The target was an EVE domain-containing protein from Streptomyces, and the sequence used may represent a single domain of it.

Target sequence: MRAFIACIKATRRSNWDICKNNDIWGVPGASNNAKKAAGMVQAGDVVFIWFANGSSRDGGLRAKIQASAAASVASEAPWPDADRYSHTFPMKVVRDLGICVPDRFPGNKASEVFRVKNIWLNWGFWHIQDEGVVENLEQCFPEG

Starting minibinder, 73 residues: SKLTEEEKAEAKLLMEIQLRLADFQFKRRVREALEKYGGKDEKKVRREIEEAEKDYPKSVAGVIKNYEEEMAQ

Here is the predicted structure of the unmutated complex.
Amino acid sequence: MRAFIACIKATRRSNWDICKNNDIWGVPGASNNAKKAAGMVQAGDVVFIWFANGSSRDGGLRAKIQASAAASVASEAPWPDADRYSHTFPMKVVRDLGICVPDRFPGNKASEVFRVKNIWLNWGFWHIQDEGVVENLEQCFPEG
Amino acid sequence: SKLTEEEKAEAKLLMEIQLRLADFQFKRRVREALEKYGGKDEKKVRREIEEAEKDYPKSVAGVIKNYEEEMAQ
Repeated sequence: MRAFIACIKATRRSNWDICKNNDIWGVPGASNNAKKAAGMVQAGDVVFIWFANGSSRDGGLRAKIQASAAASVASEAPWPDADRYSHTFPMKVVRDLGICVPDRFPGNKASEVFRVKNIWLNWGFWHIQDEGVVENLEQCFPEG
Repeated sequence: SKLTEEEKAEAKLLMEIQLRLADFQFKRRVREALEKYGGKDEKKVRREIEEAEKDYPKSVAGVIKNYEEEMAQ
């Protein structure tokens, strides 16, 4: 099982609801690194969803989803600008917190606790190879 | 309070997550200091643990205060 981090930019925030309602995720095609990572996605893989913008209410770690099947080259998608996405994969939401865990909180930075790199968020989709980073992100998803 | 039941649950969830992250960060900083410098540079172990001990109560108090302020709206 692989883990990935995905980022939704502020200008496309409404796509989160569309993704949830249609059980599908889309990887933007502008980044070669994101496209390479998207090609690795298979059924059972976990994706952590990050809302860009970093503000206390509007940004940060939001959700955990799981791919239901391998990613494929995007040809149809429920978003208005579907041709901007290089890959899609079916998914289920494992947990949507309903809130974002903001980067800034008293005495800490969530990004420092998670050890997530800004460049991964800039690419918009990335394979998390360090299992320590995955462990850190899982602290936000109370599975027991 | 003017908050809906959903907003109250969201505020509590955020506080619980942030408290968990503060605790996790503290324990990890102590563990890493001991792993990296224990038995080799005990002044650095002490310094790292002292910084973690300074940061942790400040974070906890602030997280709780933010929650209490939100609930008091």

The site consisted mostly of loops, bordered by a helix. Target residues Leu97, Ile99, Val101, Phe105, Val113, Phe114 and Cys140 formed a hydrophobic surface, with polar residues such as Arg115, Asn136 and Gln139 around it. The binder laid its first helix along this surface, while its second helix met the target loop from Phe105 to Asn108. All structures and binding effects described here were computed and would need to be confirmed by experiment.

## Step 1: I17M+F24K

I17M+F24K was predicted to leave the binder holding the target far less tightly than the starting design did. Binder Ile17 had rested against target Leu97, Val101 and Cys140, and Phe24 against target Val113, Asn136 and Gln139. The variant could not be placed reliably. Disrupted hydrophobic packing was a plausible cause, although neither substitution could be singled out.

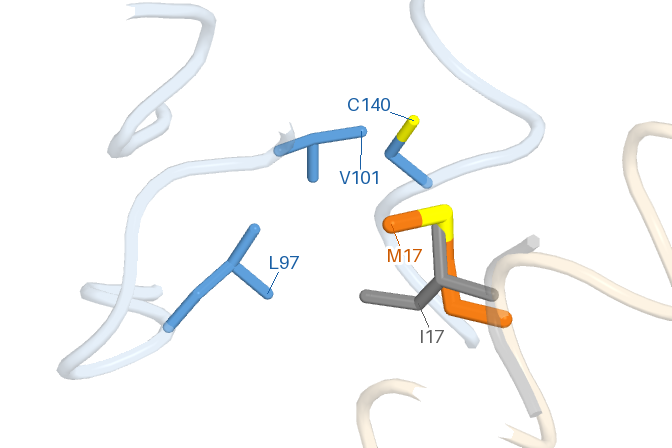
I17M overlaid on the earlier pose, with the old side chain gray, the new one orange and target Leu97, Val101 and Cys140 blue. Throughout, dashed lines are the polar contacts of just the one model drawn; a bond that most other predictions lack is treated as absent in the text.

## Step 2: L14Y

Per the model, binding after L14Y moved sharply upward from the starting design. The binder's leucine, on the first helix, had touched target Ile99 and Val101. Tyrosine kept Ile99, reached Ser56, Arg57 and Pro102, and hydrogen-bonded to the Ser56 backbone, so its longer, polar-tipped side chain apparently bridged neighbouring target loops. Further along, binder Arg31 gained a salt bridge with target Glu135. This variant became the current lead.

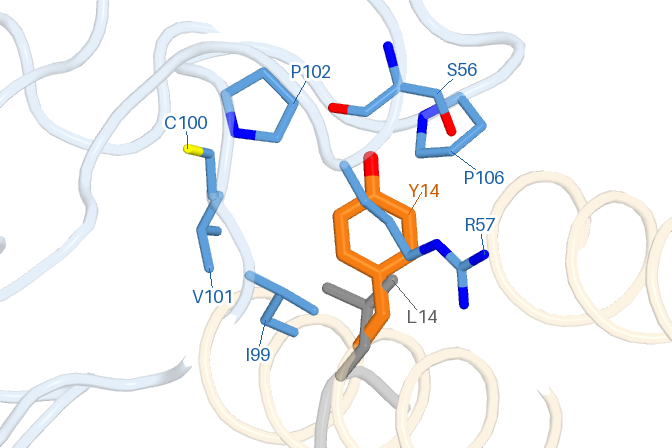
L14Y among target Ser56, Arg57, Ile99, Val101 and Pro102.

## Step 3: R31H

With R31H applied to the current lead, binding was expected to stay about flat. Histidine made no stable target contact, giving up the salt bridge to target Glu135, and binder Tyr14 lost its hydrogen bond. Neither interaction therefore seemed essential. The substitution was not retained.

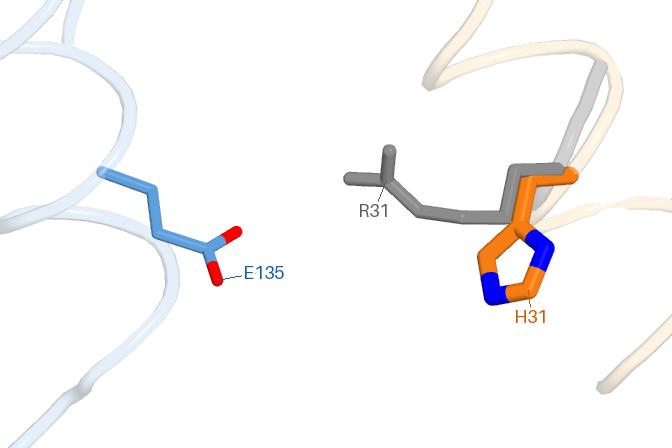
R31H beside target Glu135.

## Step 4: L21I+G62M

L21I+G62M left the binder with a much weaker predicted hold. Binder Leu21 had nestled among target Phe105, Val113, Phe114, Gln139 and Cys140, but isoleucine, which branches closer to the backbone, no longer reached Gln139 or Cys140. On the second helix, Met62 pressed against target Pro106 and Gly107, where glycine had only grazed Pro106. Poorer central packing or crowding at the loop could have been responsible, and the pair was set aside.

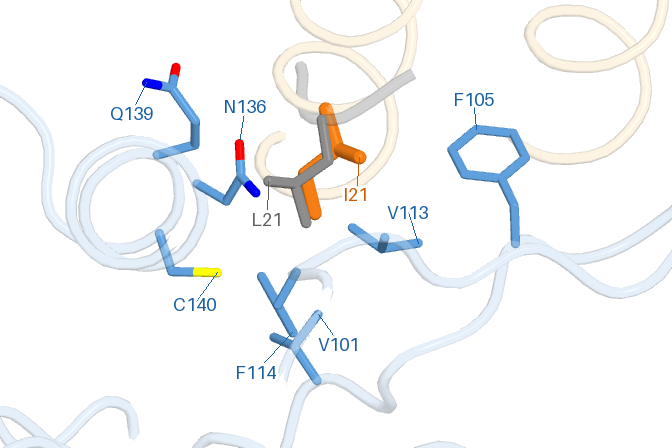
L21I among target Phe105, Val113, Phe114, Gln139 and Cys140.

## Step 5: E7D

Modelled binding after E7D moved neither up nor down appreciably. Both acids at binder position 7 merely brushed target Arg57, so a shorter side chain presumably had little to lose. The current lead kept Glu7.

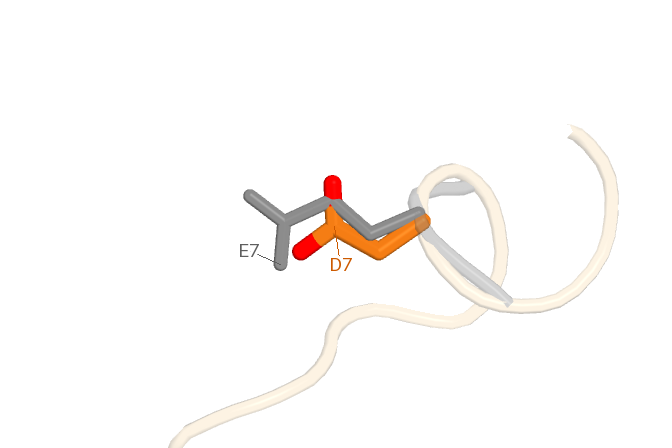
E7D, with no target residue near enough to be drawn.

## Step 6: Q18I

When Q18I was applied, computed binding went down steeply. Isoleucine still touched target Phe105, but binder Tyr14 lost contact with target Ser56, and binder Gln25 lost its hydrogen bond to the backbone of target Glu112. A β-branched residue here may have altered how the helix was seated. Gln18 was retained.

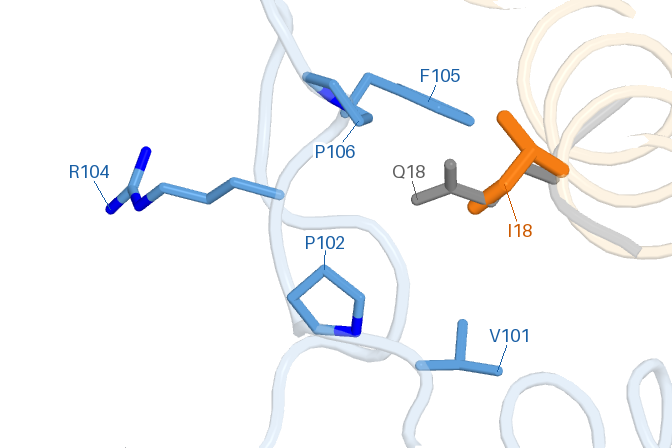
Q18I near target Val101, Pro102, Arg104, Phe105 and Pro106.

## Step 7: Y14W+A22M

Y14W+A22M was predicted to leave the binder far less tightly bound than the current lead. Tryptophan lay on target Ile99, Val101 and Pro102 without tyrosine's reach to Ser56 and Arg57. Binder Met22 touched target Phe105, as alanine had, while binder Ser59 lost its contacts with target Phe105 and Asn108. Either larger side chain may have fitted poorly, and neither was kept.

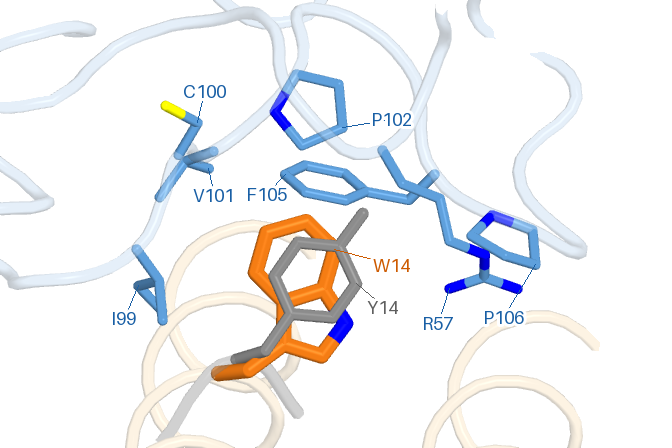
Y14W near target Arg57, Ile99, Val101 and Pro102.

## Step 8: L21H+F24H

In the model, binding after L21H+F24H fell far below that of the current lead, which remained in place. No dependable bound arrangement emerged. Binder Leu21 had occupied the hydrophobic centre, whereas Phe24 had faced polar target residues Glu135, Asn136 and Gln139. Histidine's polar ring seemed harder to accommodate at position 21, although the pair did not separate the effects.

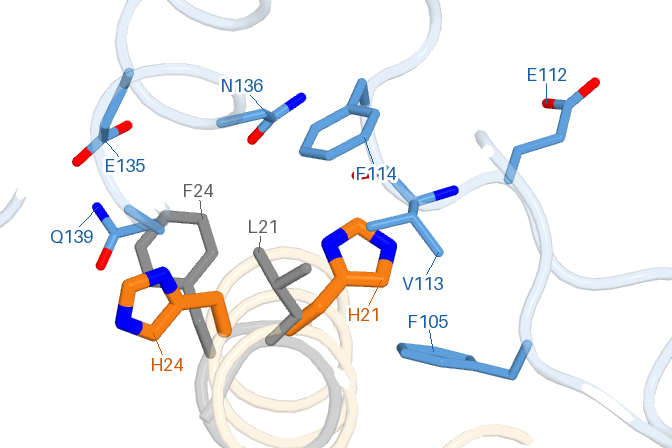
L21H+F24H overlaid on the earlier pose, with target Phe105, Val113, Phe114, Glu135, Asn136 and Gln139.

## Step 9: I17E

With I17E, binding was expected to drop severely, and the binder's placement became uncertain. The isoleucine had covered target Leu97, Val101 and Cys140. Burying a carboxylate there would strip it of water without supplying a countercharge, which probably explained the loss. The current lead kept Ile17.

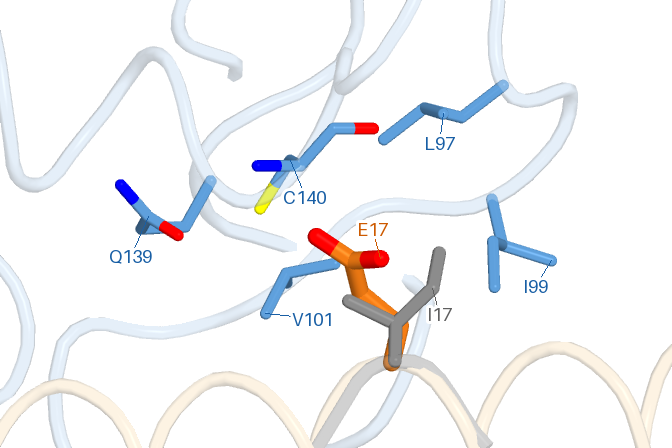
I17E overlaid on the earlier pose, with target Leu97, Ile99, Val101 and Cys140.

## Step 10: E10D

E10D left the binder holding about as tightly as before, according to the prediction. Aspartate preserved glutamate's contact with target Ile99, suggesting that either length sufficed. The hydrogen bond from binder Tyr14 again disappeared without evident cost. The substitution was not carried forward.

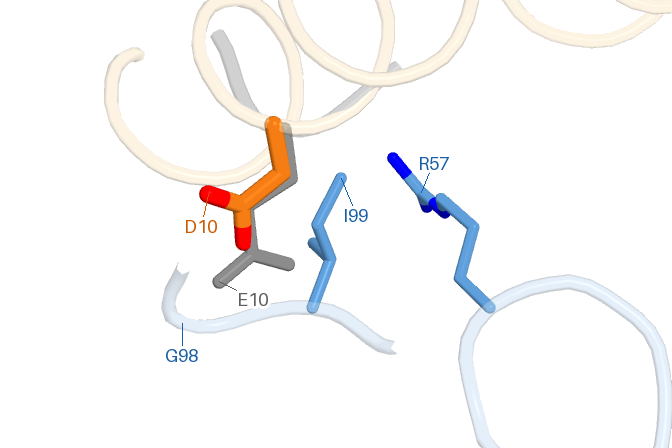
E10D beside target Arg57, Gly98 and Ile99.

## Step 11: F24H+Q25V

Per the model, binding after F24H+Q25V moved upward relative to the current lead. Binder His24 kept the ring's contacts with target Glu135, Asn136 and Gln139 and added a hydrogen bond to Asn136. Val25 exchanged glutamine's bond to the target Glu112 backbone for packing against target Phe105, and the backbone of binder Glu10 gained a hydrogen bond to target Arg57.

Each new side chain appeared to match its surroundings, so neither could take sole credit. The tolerance of His24 also pointed toward L21H as the main difficulty in step 8. This variant, still carrying Tyr14, became the current lead.

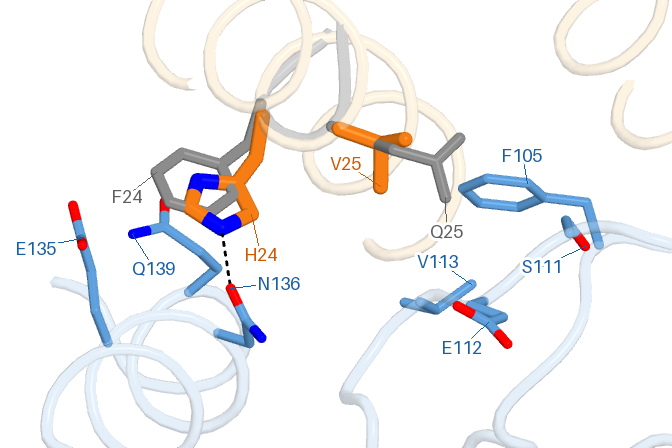
F24H+Q25V near target Phe105, Glu112, Glu135, Asn136 and Gln139.

## Step 12: H24R

Once H24R was applied, predicted binding went down. Arginine touched only target Gln139, losing the contacts with Glu135 and Asn136, and binder Arg31 lost its salt bridge. A compact ring seemed to suit this target helix better than a long, charged chain, and His24 stayed.

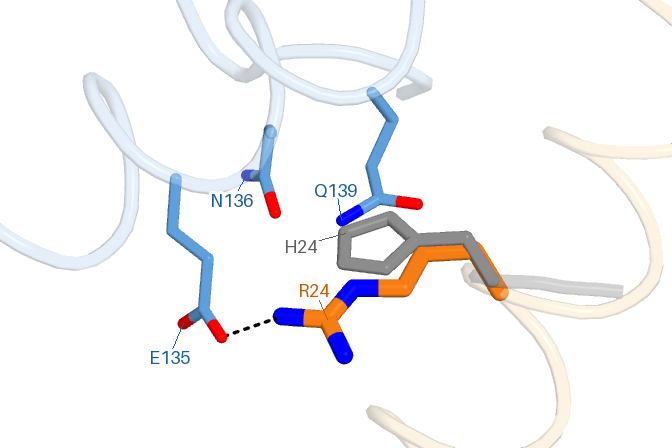
H24R beside target Glu135, Asn136 and Gln139.

## Step 13: Q18Y

Q18Y was computed to leave binding roughly as tight as in the current lead. Beyond glutamine's contacts with target Phe105 and Pro106, tyrosine reached Val101, Pro102 and Arg104, hydrogen-bonding to the Pro102 and Arg104 backbones. However, binder Asp55 lost its bond to target Asn108, and binder Val63 left target Phe105. These second-helix losses may have offset the gains, and Gln18 was kept.

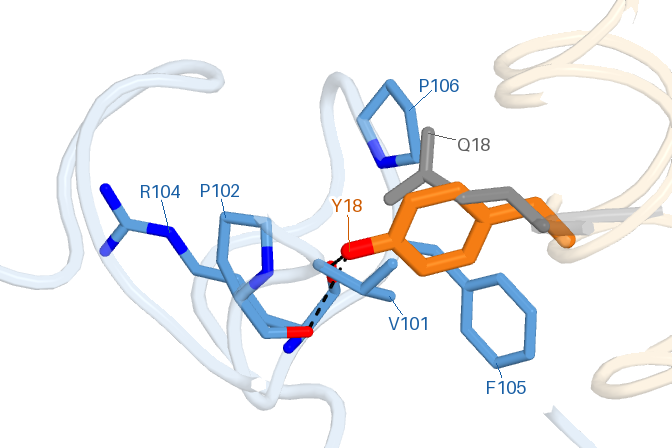
Q18Y along target Val101, Pro102, Arg104, Phe105 and Pro106.

## Step 14: Y14L+E32K

Modelled binding after Y14L+E32K moved downward, and the pair was discarded. Binder Leu14 touched only target Ile99 and Val101, reversing the substitution favored in step 2. Lys32 removed the binder's salt bridge to target Arg115 and made no lasting contact in its place. Losing tyrosine probably contributed, while the cost of the charge reversal remained unresolved.

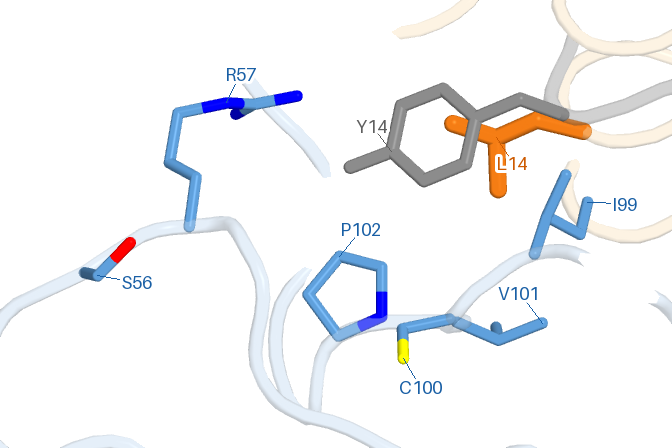
Y14L among target Ser56, Arg57, Ile99, Val101 and Pro102.

## Step 15: L13M+R28Y

With L13M+R28Y, binding was expected to decline. Binder Met13 touched target Ile99, as leucine had. Binder Arg28, despite the like charge of target Arg115 nearby, had hydrogen-bonded to target Asn136 and the Glu112 and Val113 backbones. Tyrosine simply lay against target Arg115 and Gly132. The missing bonds offered the likelier explanation, though R28Y was not tested alone. Neither substitution was adopted.

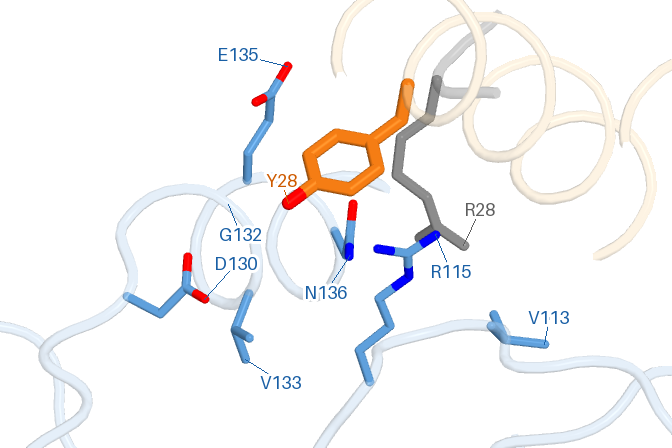
R28Y near target Val113, Arg115, Gly132 and Asn136.

## Step 16: R20M+A22R

R20M+A22R left the binder with much weaker predicted binding and no reliable position on the target. Methionine could not reproduce the hydrogen bond from binder Arg20 to the target Gln139 backbone, while Arg22 introduced bulk and charge where alanine had met target Phe105. Either might have been disruptive, and the current lead was unchanged.

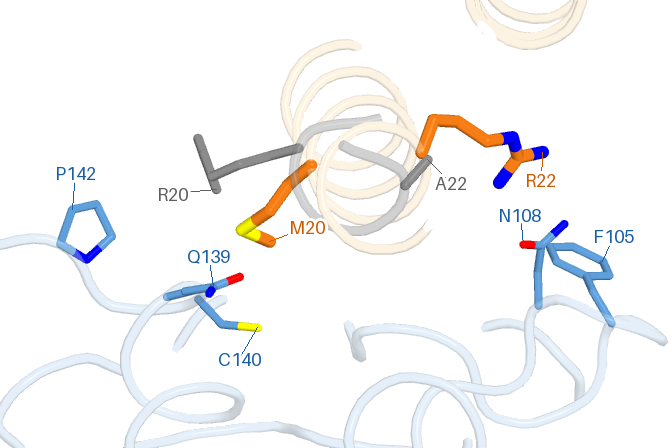
R20M+A22R overlaid on the earlier pose, with target Phe105, Asn108, Gln139 and Pro142.

## Step 17: R28P+E70R

According to the model, binding after R28P+E70R moved far below that of the current lead. Binder Pro28 touched target Arg115 but lacked arginine's hydrogen bonds, and proline tends to distort helices. On the second helix, Arg70 lay against target Ile99, forfeiting glutamate's salt bridge to target Arg57. The binder shifted on the target, possibly through both substitutions, and the pair was rejected.

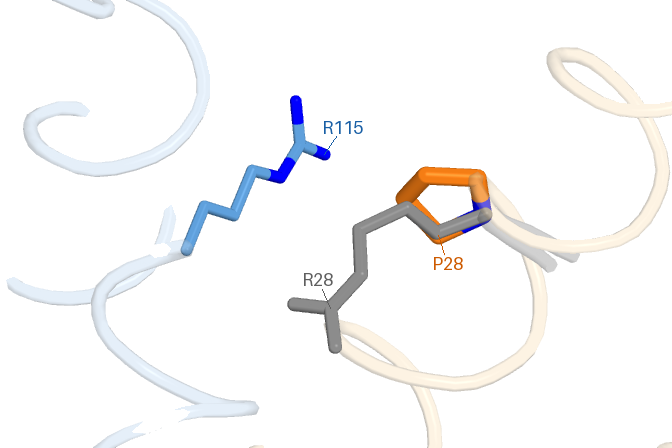
R28P beside target Arg115, with the previous binder overlaid on the new pose.

## The final design and its interface

The best design carried L14Y+F24H+Q25V. It was predicted to bind far better than the starting design, with a confidently modelled interface.

Final sequence: SKLTEEEKAEAKLYMEIQLRLADHVFKRRVREALEKYGGKDEKKVRREIEEAEKDYPKSVAGVIKNYEEEMAQ

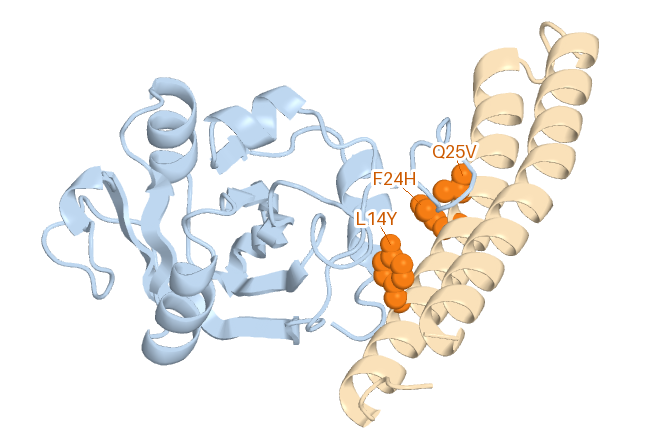
The final complex, with the target pale blue, the binder pale orange and the side chains of L14Y+F24H+Q25V as orange spheres.

The predictions favored a binder with a hydrophobic centre, placing Ile17 against target Leu97, Val101 and Cys140, and Leu21 against target Phe105, Val113 and Phe114. The clearest individual benefit came from tyrosine at binder position 14, reaching target Ser56 and Arg57. A hydrogen-bonding ring at position 24 and a small hydrophobic residue at 25 were favored together. Evidence from paired substitutions also supported keeping binder Arg20 and Arg28 for backbone hydrogen bonds, Glu32 and Glu70 opposite target arginines, and small residues at 22 and 62.

Binder positions 7, 10 and 31 tolerated the replacements tried, and position 18 accepted tyrosine as readily as glutamine. The predictions argued against an acid at 17, isoleucine at 18 and arginine at 24, and less directly against polar or β-branched residues at 21, tryptophan at 14 and proline within the first helix.